# Mutating a nanobody against a putative pre-16S rRNA nuclease

The target is a putative pre-16S rRNA nuclease from Bacteroidota: MAKVLALDIGGRRTGMAETDPLAMMAFPLKTVDTGSLMAVLEEYVATEGTQTIVIGKPSIATDSTEIIDLWAAKIHKRWPIIEIVFVDEDFTSKEASQMLIMGGMKKSKRKEKGTLDKVAASLILERYLAMH

The starting nanobody, numbered sequentially along its chain, is: QLQLVETGGGLVKPGGSLRLSCVVSGFPVIIGYWAWVRQAPGKELEWVSDISAFRGITYYADSVKGRFTISTDNAKNTLYLQMSSLKPEDTAVYYCARSLSPGGLLLDYWGQGTQVTVSS

The two are predicted to dock like this:
């Protein structure tokens, strides 16, 4: 069974999270520049043999949902055999911030570029795992 | 741009059948979950059925289980709801939508709806 990859796609940055090989738990992976996302995915998918990509979406259609849909369609065109699943991402950034505070991370560290993005991606992935 | 257009509604007698179609434009129906939901006059929105075309997995509300069948034709990028053994309580506007959660009403895009009327 392959790791499941989750994406929290933003206009500038994309948070990434992955499961263990048995798809039991979610872990933050990294945050990348969204302009580099396709190149990052080419390497990741080739290395990990990814079969499922989970993409977070707001529950209410907005301009950001169109960008997410464009990425989903691009990924599908490149890897038609990979399952793409949307999962509600409402409040994951707020929840991620609260988890880091409860874990004792300093405010300056929590505000560092990309910290919240990859933690939010792991929460998206946890929601996917709860559905399955 | 994702667009959903329902067709196939109409008037049928109790016990009759209808097939609803939902043409999905601008996004592949094989991605994600897709739903039929309905709203009867004066009632709240009711979830009817979901499908993952990729997995071939379907879910149904208890009220329609055994009578309705959700399906997709990926080549036509179209979602279907085959309805049989129709009852007056199935009278509603039926919408197709993209779902963010199977079995629920977390829907980010909707069609305009098609009227189904089941009457003697």
């Amino acid at each position: 069974m392959a790791k499941v990859l989750a994406l929290d796609i933003g206009g500038r940055r994309t948070g990434m999270a992955e499961t263990d090989p048995l798809a039991m738990m979610a872990f933050p992976l990294k945050t990348v520049d969204t302009g580099s996302l396709m190149a990052v995915l080419e390497e990741y998918v080739a290395t990990e043999g990814t079969q499922t990509i989970v993409i977070g979406k707001p529950s209410i259609a907005t301009d950001s949902t169109e960008i997410i849909d464009l990425w989903a369609a691009k990924i599908h065109k490149r890897w038609p055999i990979i399952e793409i699943v949307f999962v509600d991402e409402d409040f994951t950034s707020k929840e991620a911030s609260q988890m880091l505070i409860m874990g004792g991370m300093k405010k300056s560290k929590r505000k560092e570029k990309g910290t919240l993005d990859k933690v939010a991606a792991s929460l998206i992935l946890e929601r996917y795992l709860a559905m399955h | 741009q994702l667009q959903l257009v329902e067709t196939g509604g109409g008037l049928v007698k109790p016990g009759g059948s209808l097939r609803l179609s939902c043409v999905v434009s601008g996004f592949p129906v094989i991605i994600g979950y897709w739903a039929w939901v309905r709203q009867a006059p004066g009632k709240e929105l009711e979830w009817v059925s979901d499908i993952s075309a990729f997995r071939g997995i379907t879910y149904y509300a208890d009220s329609v289980k055994g009578r309705f069948t959700i399906s997709t034709d990926n080549a036509k990028n179209t979602l279907y709801l085959q309805m049989s053994s129709l009852k007056p309580e199935d009278t509603a506007v039926y919408y197709c939508a993209r779902s963010l959660s199977p079995g629920g009403l977390l829907l980010d895009y909707w069609g305009q709806g098609t009227q189904v009327t089941v009457s003697s």

All structures and binding effects here are computational predictions, not experimental measurements.

## P102→F

Problem: What happens when the proline at 102, in the binder's CDR3 loop, becomes phenylalanine?

Solution: The mutation is predicted to be tolerated, performing about as well as the starting design. P102 has no steady contact with the target, and the much larger ring only grazes target M131. The starting design remains the current lead.

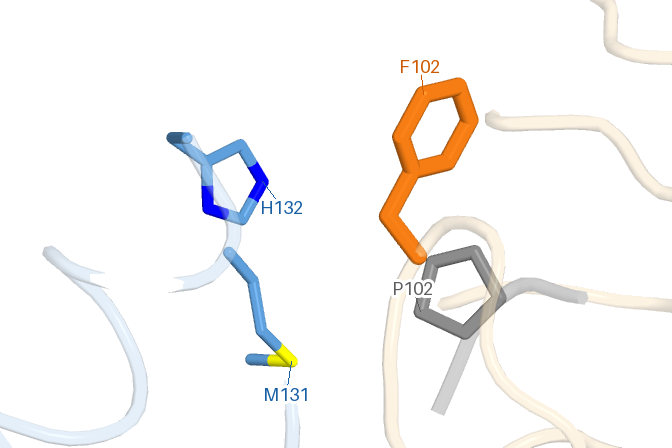
P102→F near target M131 and H132, with the old side chain in gray, the new one in orange and target residues in blue. Each close-up shows one of several predicted models, with close polar atoms joined by dashes; the text goes by what most predictions agree on, which may be fewer bonds.

## F54→L

Problem: Can leucine stand in for the phenylalanine at 54 in CDR2?

Solution: The predicted effect is strongly negative. F54 rests against target I82 and E83, whereas the leucine candidate cannot be placed confidently on the target. Both side chains are hydrophobic, which suggests that the ring's size or flat shape matters. F54 stays.

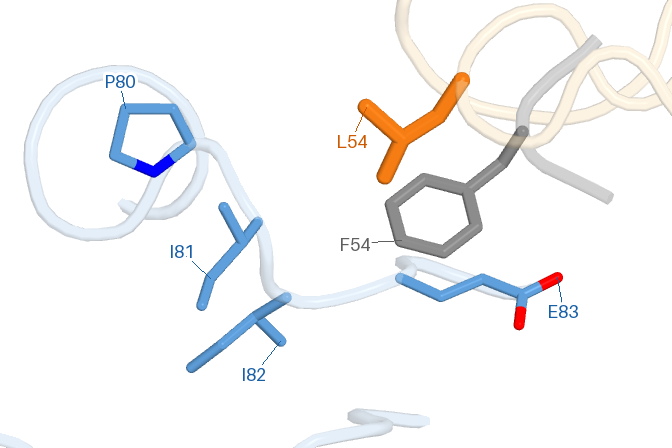
F54→L beside target P80, I81, I82 and E83.

## R98→K

Problem: Are arginine and lysine interchangeable at 98 in CDR3?

Solution: This candidate underperforms the current lead by a wide margin in silico. R98 forms a salt bridge with target D69, despite lying near the positive target K57. Lysine keeps the charge but yields no reliable binding arrangement. Arginine, which is kept, may be needed for its longer reach and multiple hydrogen-bond donors.

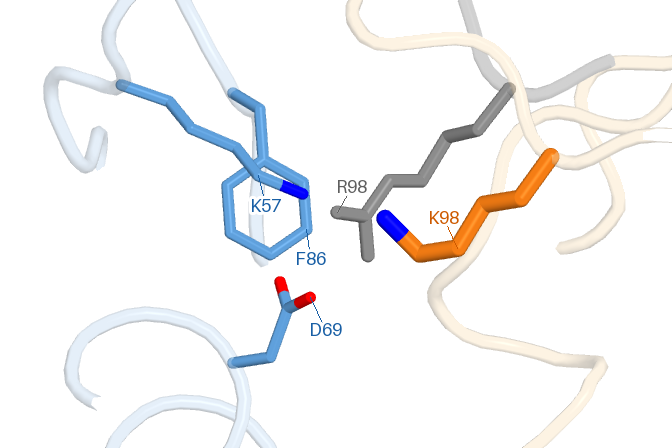
R98→K with target K57, D69 and F86.

## R55→H

Problem: How does histidine fare in place of the arginine at 55 in CDR2?

Solution: It is predicted to be very damaging and is not adopted. R55 lies against target E83 and forms a salt bridge with it; with histidine, the binder's position becomes uncertain. Shorter and mostly uncharged at neutral pH, histidine probably cannot sustain that pairing.

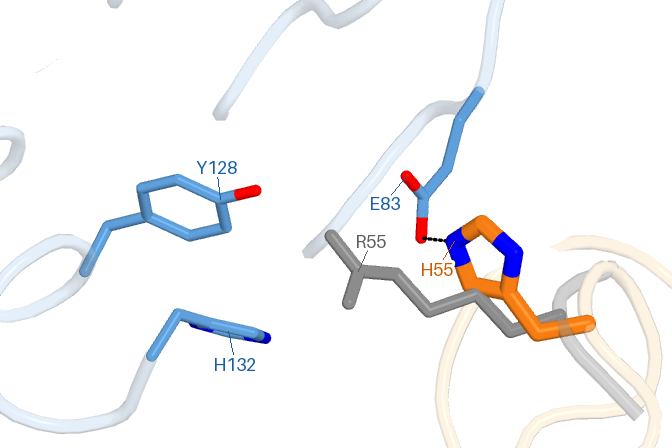
R55→H with target E83, Y128 and H132.

## S52→D and F54→N

Problem: What if CDR2 takes aspartate at 52 and asparagine at 54?

Solution: The pair has a large negative predicted effect and is dropped. S52 has no steady target contact, while F54 leans on target I82 and E83. No dependable complex emerges for the candidate. Losing the ring could be responsible, as could adding negative charge near E83, but the two effects cannot be separated here.

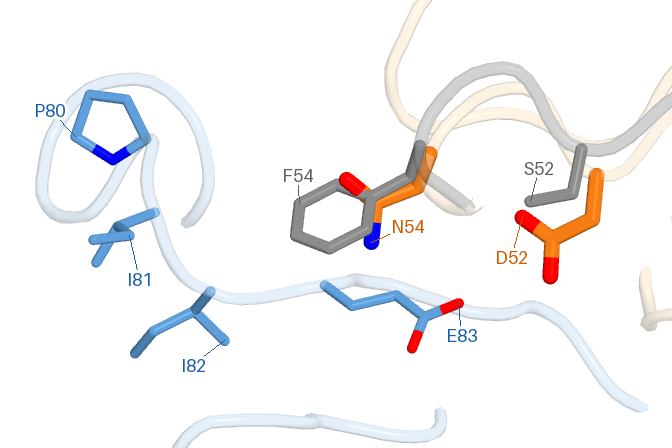
S52→D and F54→N, laid onto the earlier design's pose, near target P80 through E83.

## R98→Y

Problem: Does tyrosine suit position 98 in CDR3?

Solution: In silico, it greatly underperforms the current lead. Neutral tyrosine cannot reproduce the salt bridge from R98 to target D69, and its own contacts cannot be assigned with confidence. Together with the lysine result, this suggests that the site needs both arginine's charge and its geometry.

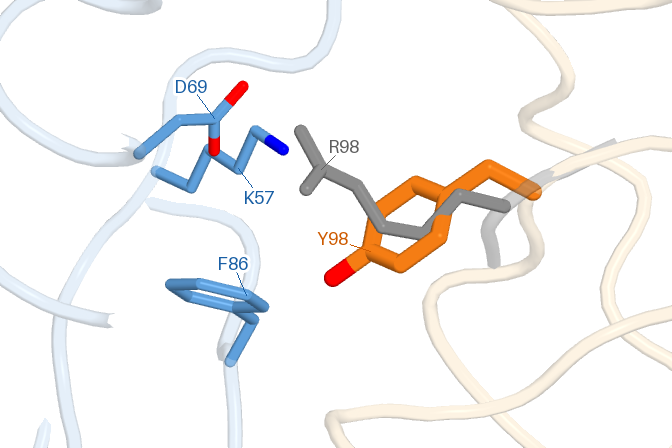
R98→Y among target K57, D69 and F86.

## L106→N

Problem: What comes of exchanging the leucine at 106 in CDR3 for asparagine?

Solution: The mutation is predicted to be advantageous, and this candidate becomes the current lead. L106 only brushes target S59, whereas N106 settles against target D88 and hydrogen-bonds to it. An amide can donate a hydrogen bond to an acidic side chain, so the gain plausibly comes from replacing an underused hydrophobic group with a matching polar one.

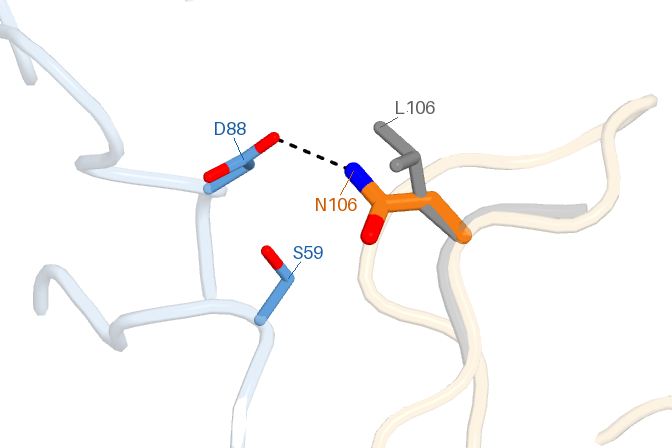
L106→N near target S59 and D88.

## S52→K and F54→Y

Problem: How does CDR2 respond to lysine at 52 together with tyrosine at 54?

Solution: The predicted effect is negative, so neither is kept. S52 makes only glancing contact with target E83, and K52 forms a salt bridge there. Y54 hydrogen-bonds to the backbone of target I81 and still rests on E83, but lacks the packing that F54 has against I81 and I82. Binder R55 also loses a hydrogen bond to target Y128. The new polar contacts apparently do not repay those losses.

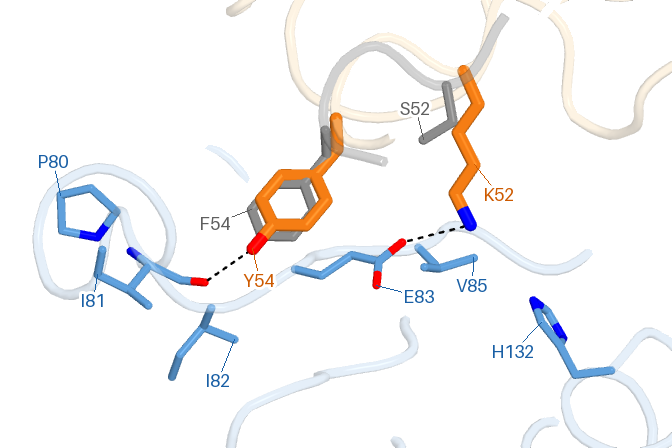
S52→K and F54→Y with target P80 through E83, V85 and H132.

## P28→S and G103→R

Problem: What follows from serine at 28 in CDR1 combined with arginine at 103 in CDR3?

Solution: The candidate outperforms the current lead in silico, and both mutations carry forward. Residue 28 only skims target H76, before and after. G103 has no steady contact, but R103 hydrogen-bonds to the backbone of target M131. Meanwhile, binder Y33 loses its hydrogen bond to target H132. Arginine's reach is a possible source of the gain, although neither mutation is tested alone.

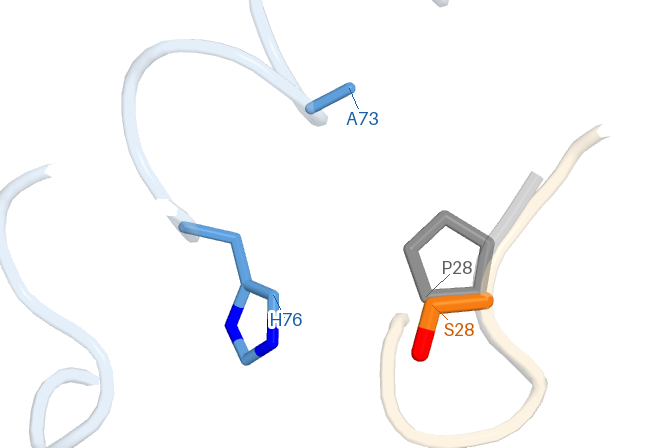
P28→S near target A73 and H76.

## L100→I and D108→S

Problem: Can CDR3 accommodate isoleucine at 100 and serine at 108?

Solution: The combination is predicted to be highly damaging and is set aside. L100 nestles against target K57, S59, F86 and D88, and D108 forms a salt bridge with K57. With both replaced, the binder has no trustworthy placement. Isoleucine branches closer to the backbone and serine lacks the negative charge, so either change could be at fault.

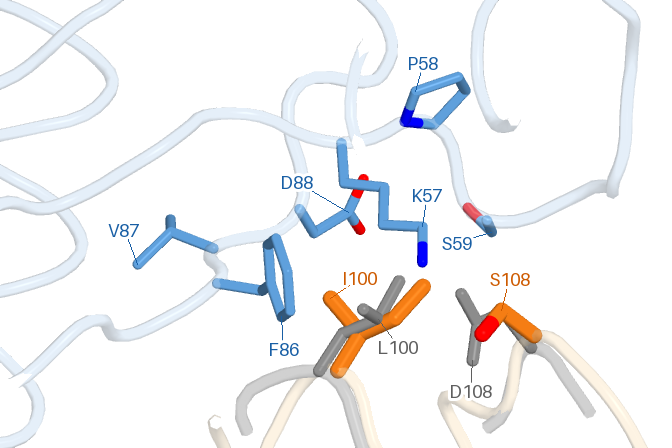
L100→I and D108→S with target K57 through S59 and F86 through D88.

## F54→S and R98→L

Problem: What do serine at 54 in CDR2 and leucine at 98 in CDR3 do together?

Solution: Their predicted effect is severely negative, and the current lead stands. The candidate gives up the ring that covers target I81, I82 and E83, along with the arginine that pairs with target D69 and rests on F86. Its mode of binding is unresolved. The result agrees with the earlier substitutions at both positions, without showing which loss costs more.

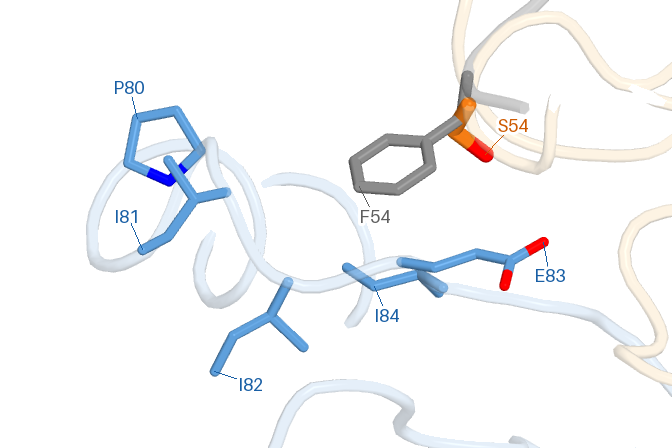
F54→S, laid onto the earlier design's pose, beside target P80 through I84.

## F27→M

Problem: How does methionine compare with phenylalanine at 27 in CDR1?

Solution: It underperforms in silico, so F27 is retained. The ring contacts target D69, A72 and F86, while methionine keeps D69 and F86 but misses A72. Elsewhere, binder R98 gains packing against target K57, and binder Y109 a hydrogen bond to target D69. These additions seem not to offset trading a broad, rigid ring for a flexible chain.

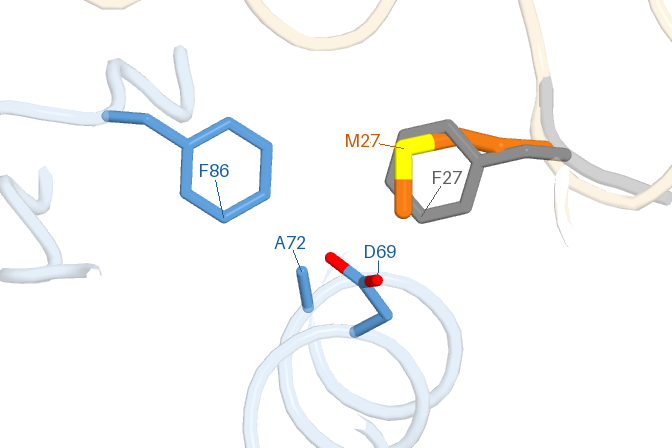
F27→M with target D69, A72 and F86.

## P102→I

Problem: What does isoleucine do in place of the proline at 102 in CDR3?

Solution: The predicted effect is positive, making this candidate the current lead. P102 only just reaches target M131 and H132, whereas I102 sits against M131. Binder Y33 regains its hydrogen bond to H132, and binder L100 forms a backbone-to-backbone hydrogen bond with target D88.

Phenylalanine at 102 makes little difference in the starting design, so the benefit may reflect isoleucine's particular fit more than the removal of proline. The two are tested in different backgrounds, however.

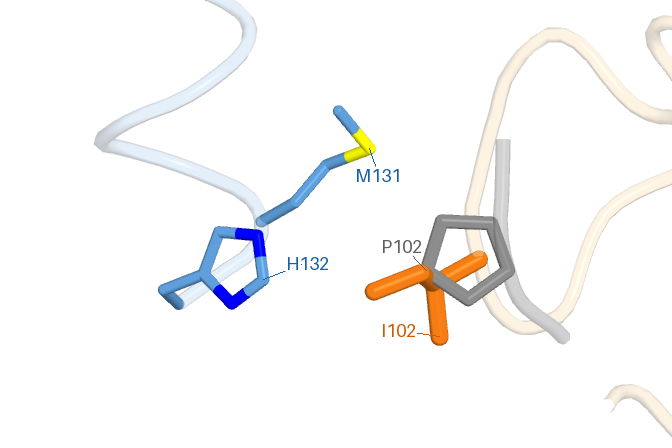
P102→I beside target M131 and H132.

## L100→N

Problem: Is asparagine a match for position 100 in CDR3?

Solution: The mutation is predicted to be very damaging, and leucine stays. N100 still meets target K57, F86, V87 and D88, but loses leucine's contact with S59 and the backbone hydrogen bond to D88. Binder I102 also shifts from target M131 to H132. A polar amide probably fits this partly hydrophobic patch less well, disturbing the neighboring loop.

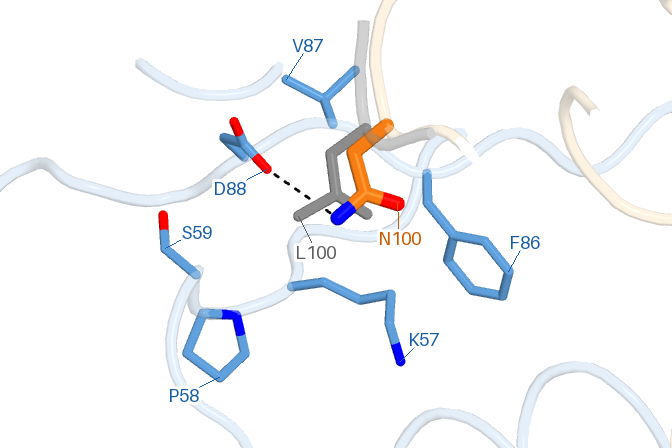
L100→N among target K57 through S59 and F86 through D88.

## F27→R

Problem: What if position 27 in CDR1 carries arginine?

Solution: This candidate underperforms the current lead heavily in silico and is discarded. F27 lies across target D69, A72 and F86. Arginine could in principle pair with D69, yet no convincing complex is predicted. As with methionine, the likely lesson is that this surface prefers an aromatic ring.

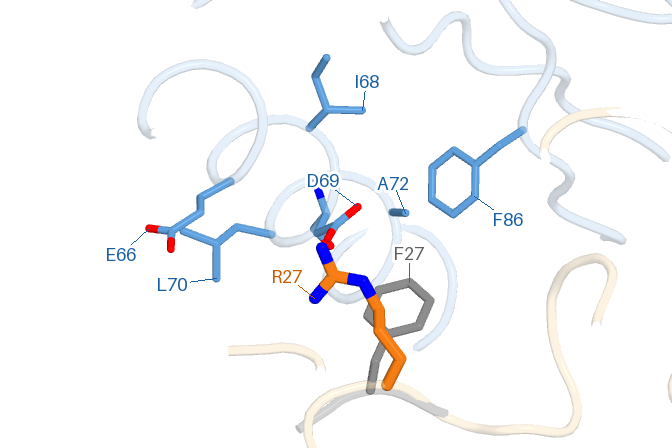
F27→R with target E66, I68, D69, L70, A72 and F86.

## N106→L

Problem: With the other adopted mutations in place, what happens if 106 in CDR3 returns to leucine?

Solution: The reversal is predicted to be damaging, so N106 remains. Leucine still touches target D88 but cannot make asparagine's hydrogen bond, and the backbone bond between binder L100 and D88 also disappears. This supports the idea that polar bonding, beyond simple contact, is what makes N106 useful.

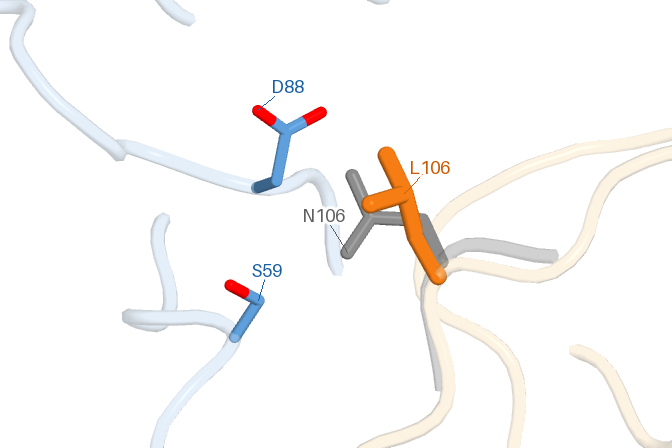
N106→L near target S59 and D88.

## D108→E

Problem: Does it matter whether the acid at 108 in CDR3 is aspartate or glutamate?

Solution: Glutamate has a negative predicted effect, and D108 is kept. Both residues lie against target K57 and form a salt bridge with it, but the longer E108 also brings its charge near the acidic target D69. Binder L100 loses its backbone hydrogen bond to target D88 as well. Repulsion and a small loop shift may explain the cost.

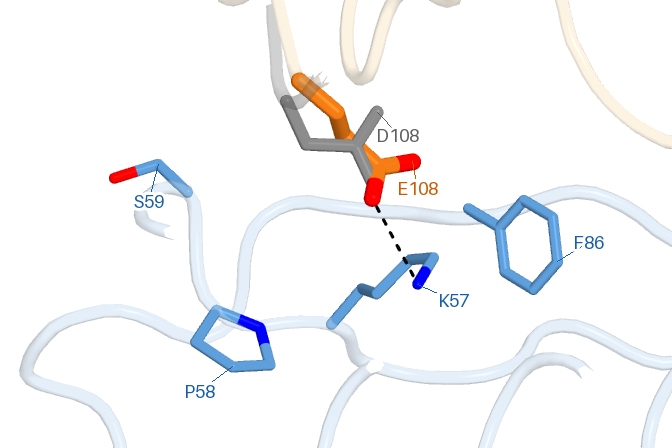
D108→E with target K57, P58, S59 and F86.

## The final design: P28→S, P102→I, G103→R and L106→N

The best design overall far outperforms the starting nanobody in silico, and its interface is predicted with confidence.

Its sequence is: QLQLVETGGGLVKPGGSLRLSCVVSGFSVIIGYWAWVRQAPGKELEWVSDISAFRGITYYADSVKGRFTISTDNAKNTLYLQMSSLKPEDTAVYYCARSLSIRGLNLDYWGQGTQVTVSS

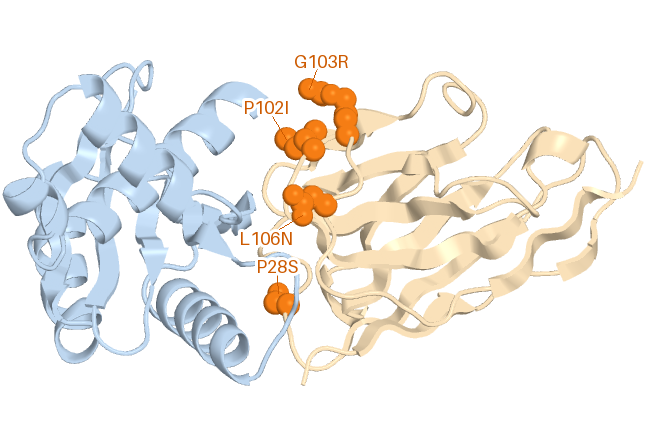
The whole final complex, with the target in pale blue, the binder in pale orange and side chains that differ from the start as orange spheres.

## What this target wants from a binder

In CDR1, the predictions favor phenylalanine at 27 against target D69, A72 and F86. The final model also places hydrophobic binder I31 against target A72, H76, I84 and F86, bonds the backbone of binder G32 to that of I84, and sets binder Y33 on target V85 with a hydrogen bond to H132. Alternatives at 31, 32 and 33 are untested.

In CDR2, they favor phenylalanine at 54 over target I81, I82 and E83, with arginine at 55 pairing with E83.

In CDR3, the preferred charges are arginine at 98 for target D69 and the short aspartate at 108 for target K57. Leucine at 100 covers the patch around target F86 through D88, isoleucine at 102 meets target M131, and asparagine at 106 supplies a hydrogen bond to D88. Binder S28 and R103 are supported only as a pair.

The predictions argue against replacing the phenylalanines at 27 and 54 or the arginines at 55 and 98, putting a polar amide at 100, and lengthening the acid at 108. Even conservative swaps are costly at these established contacts. The predicted gains come from positions that start with little or no hold on the target.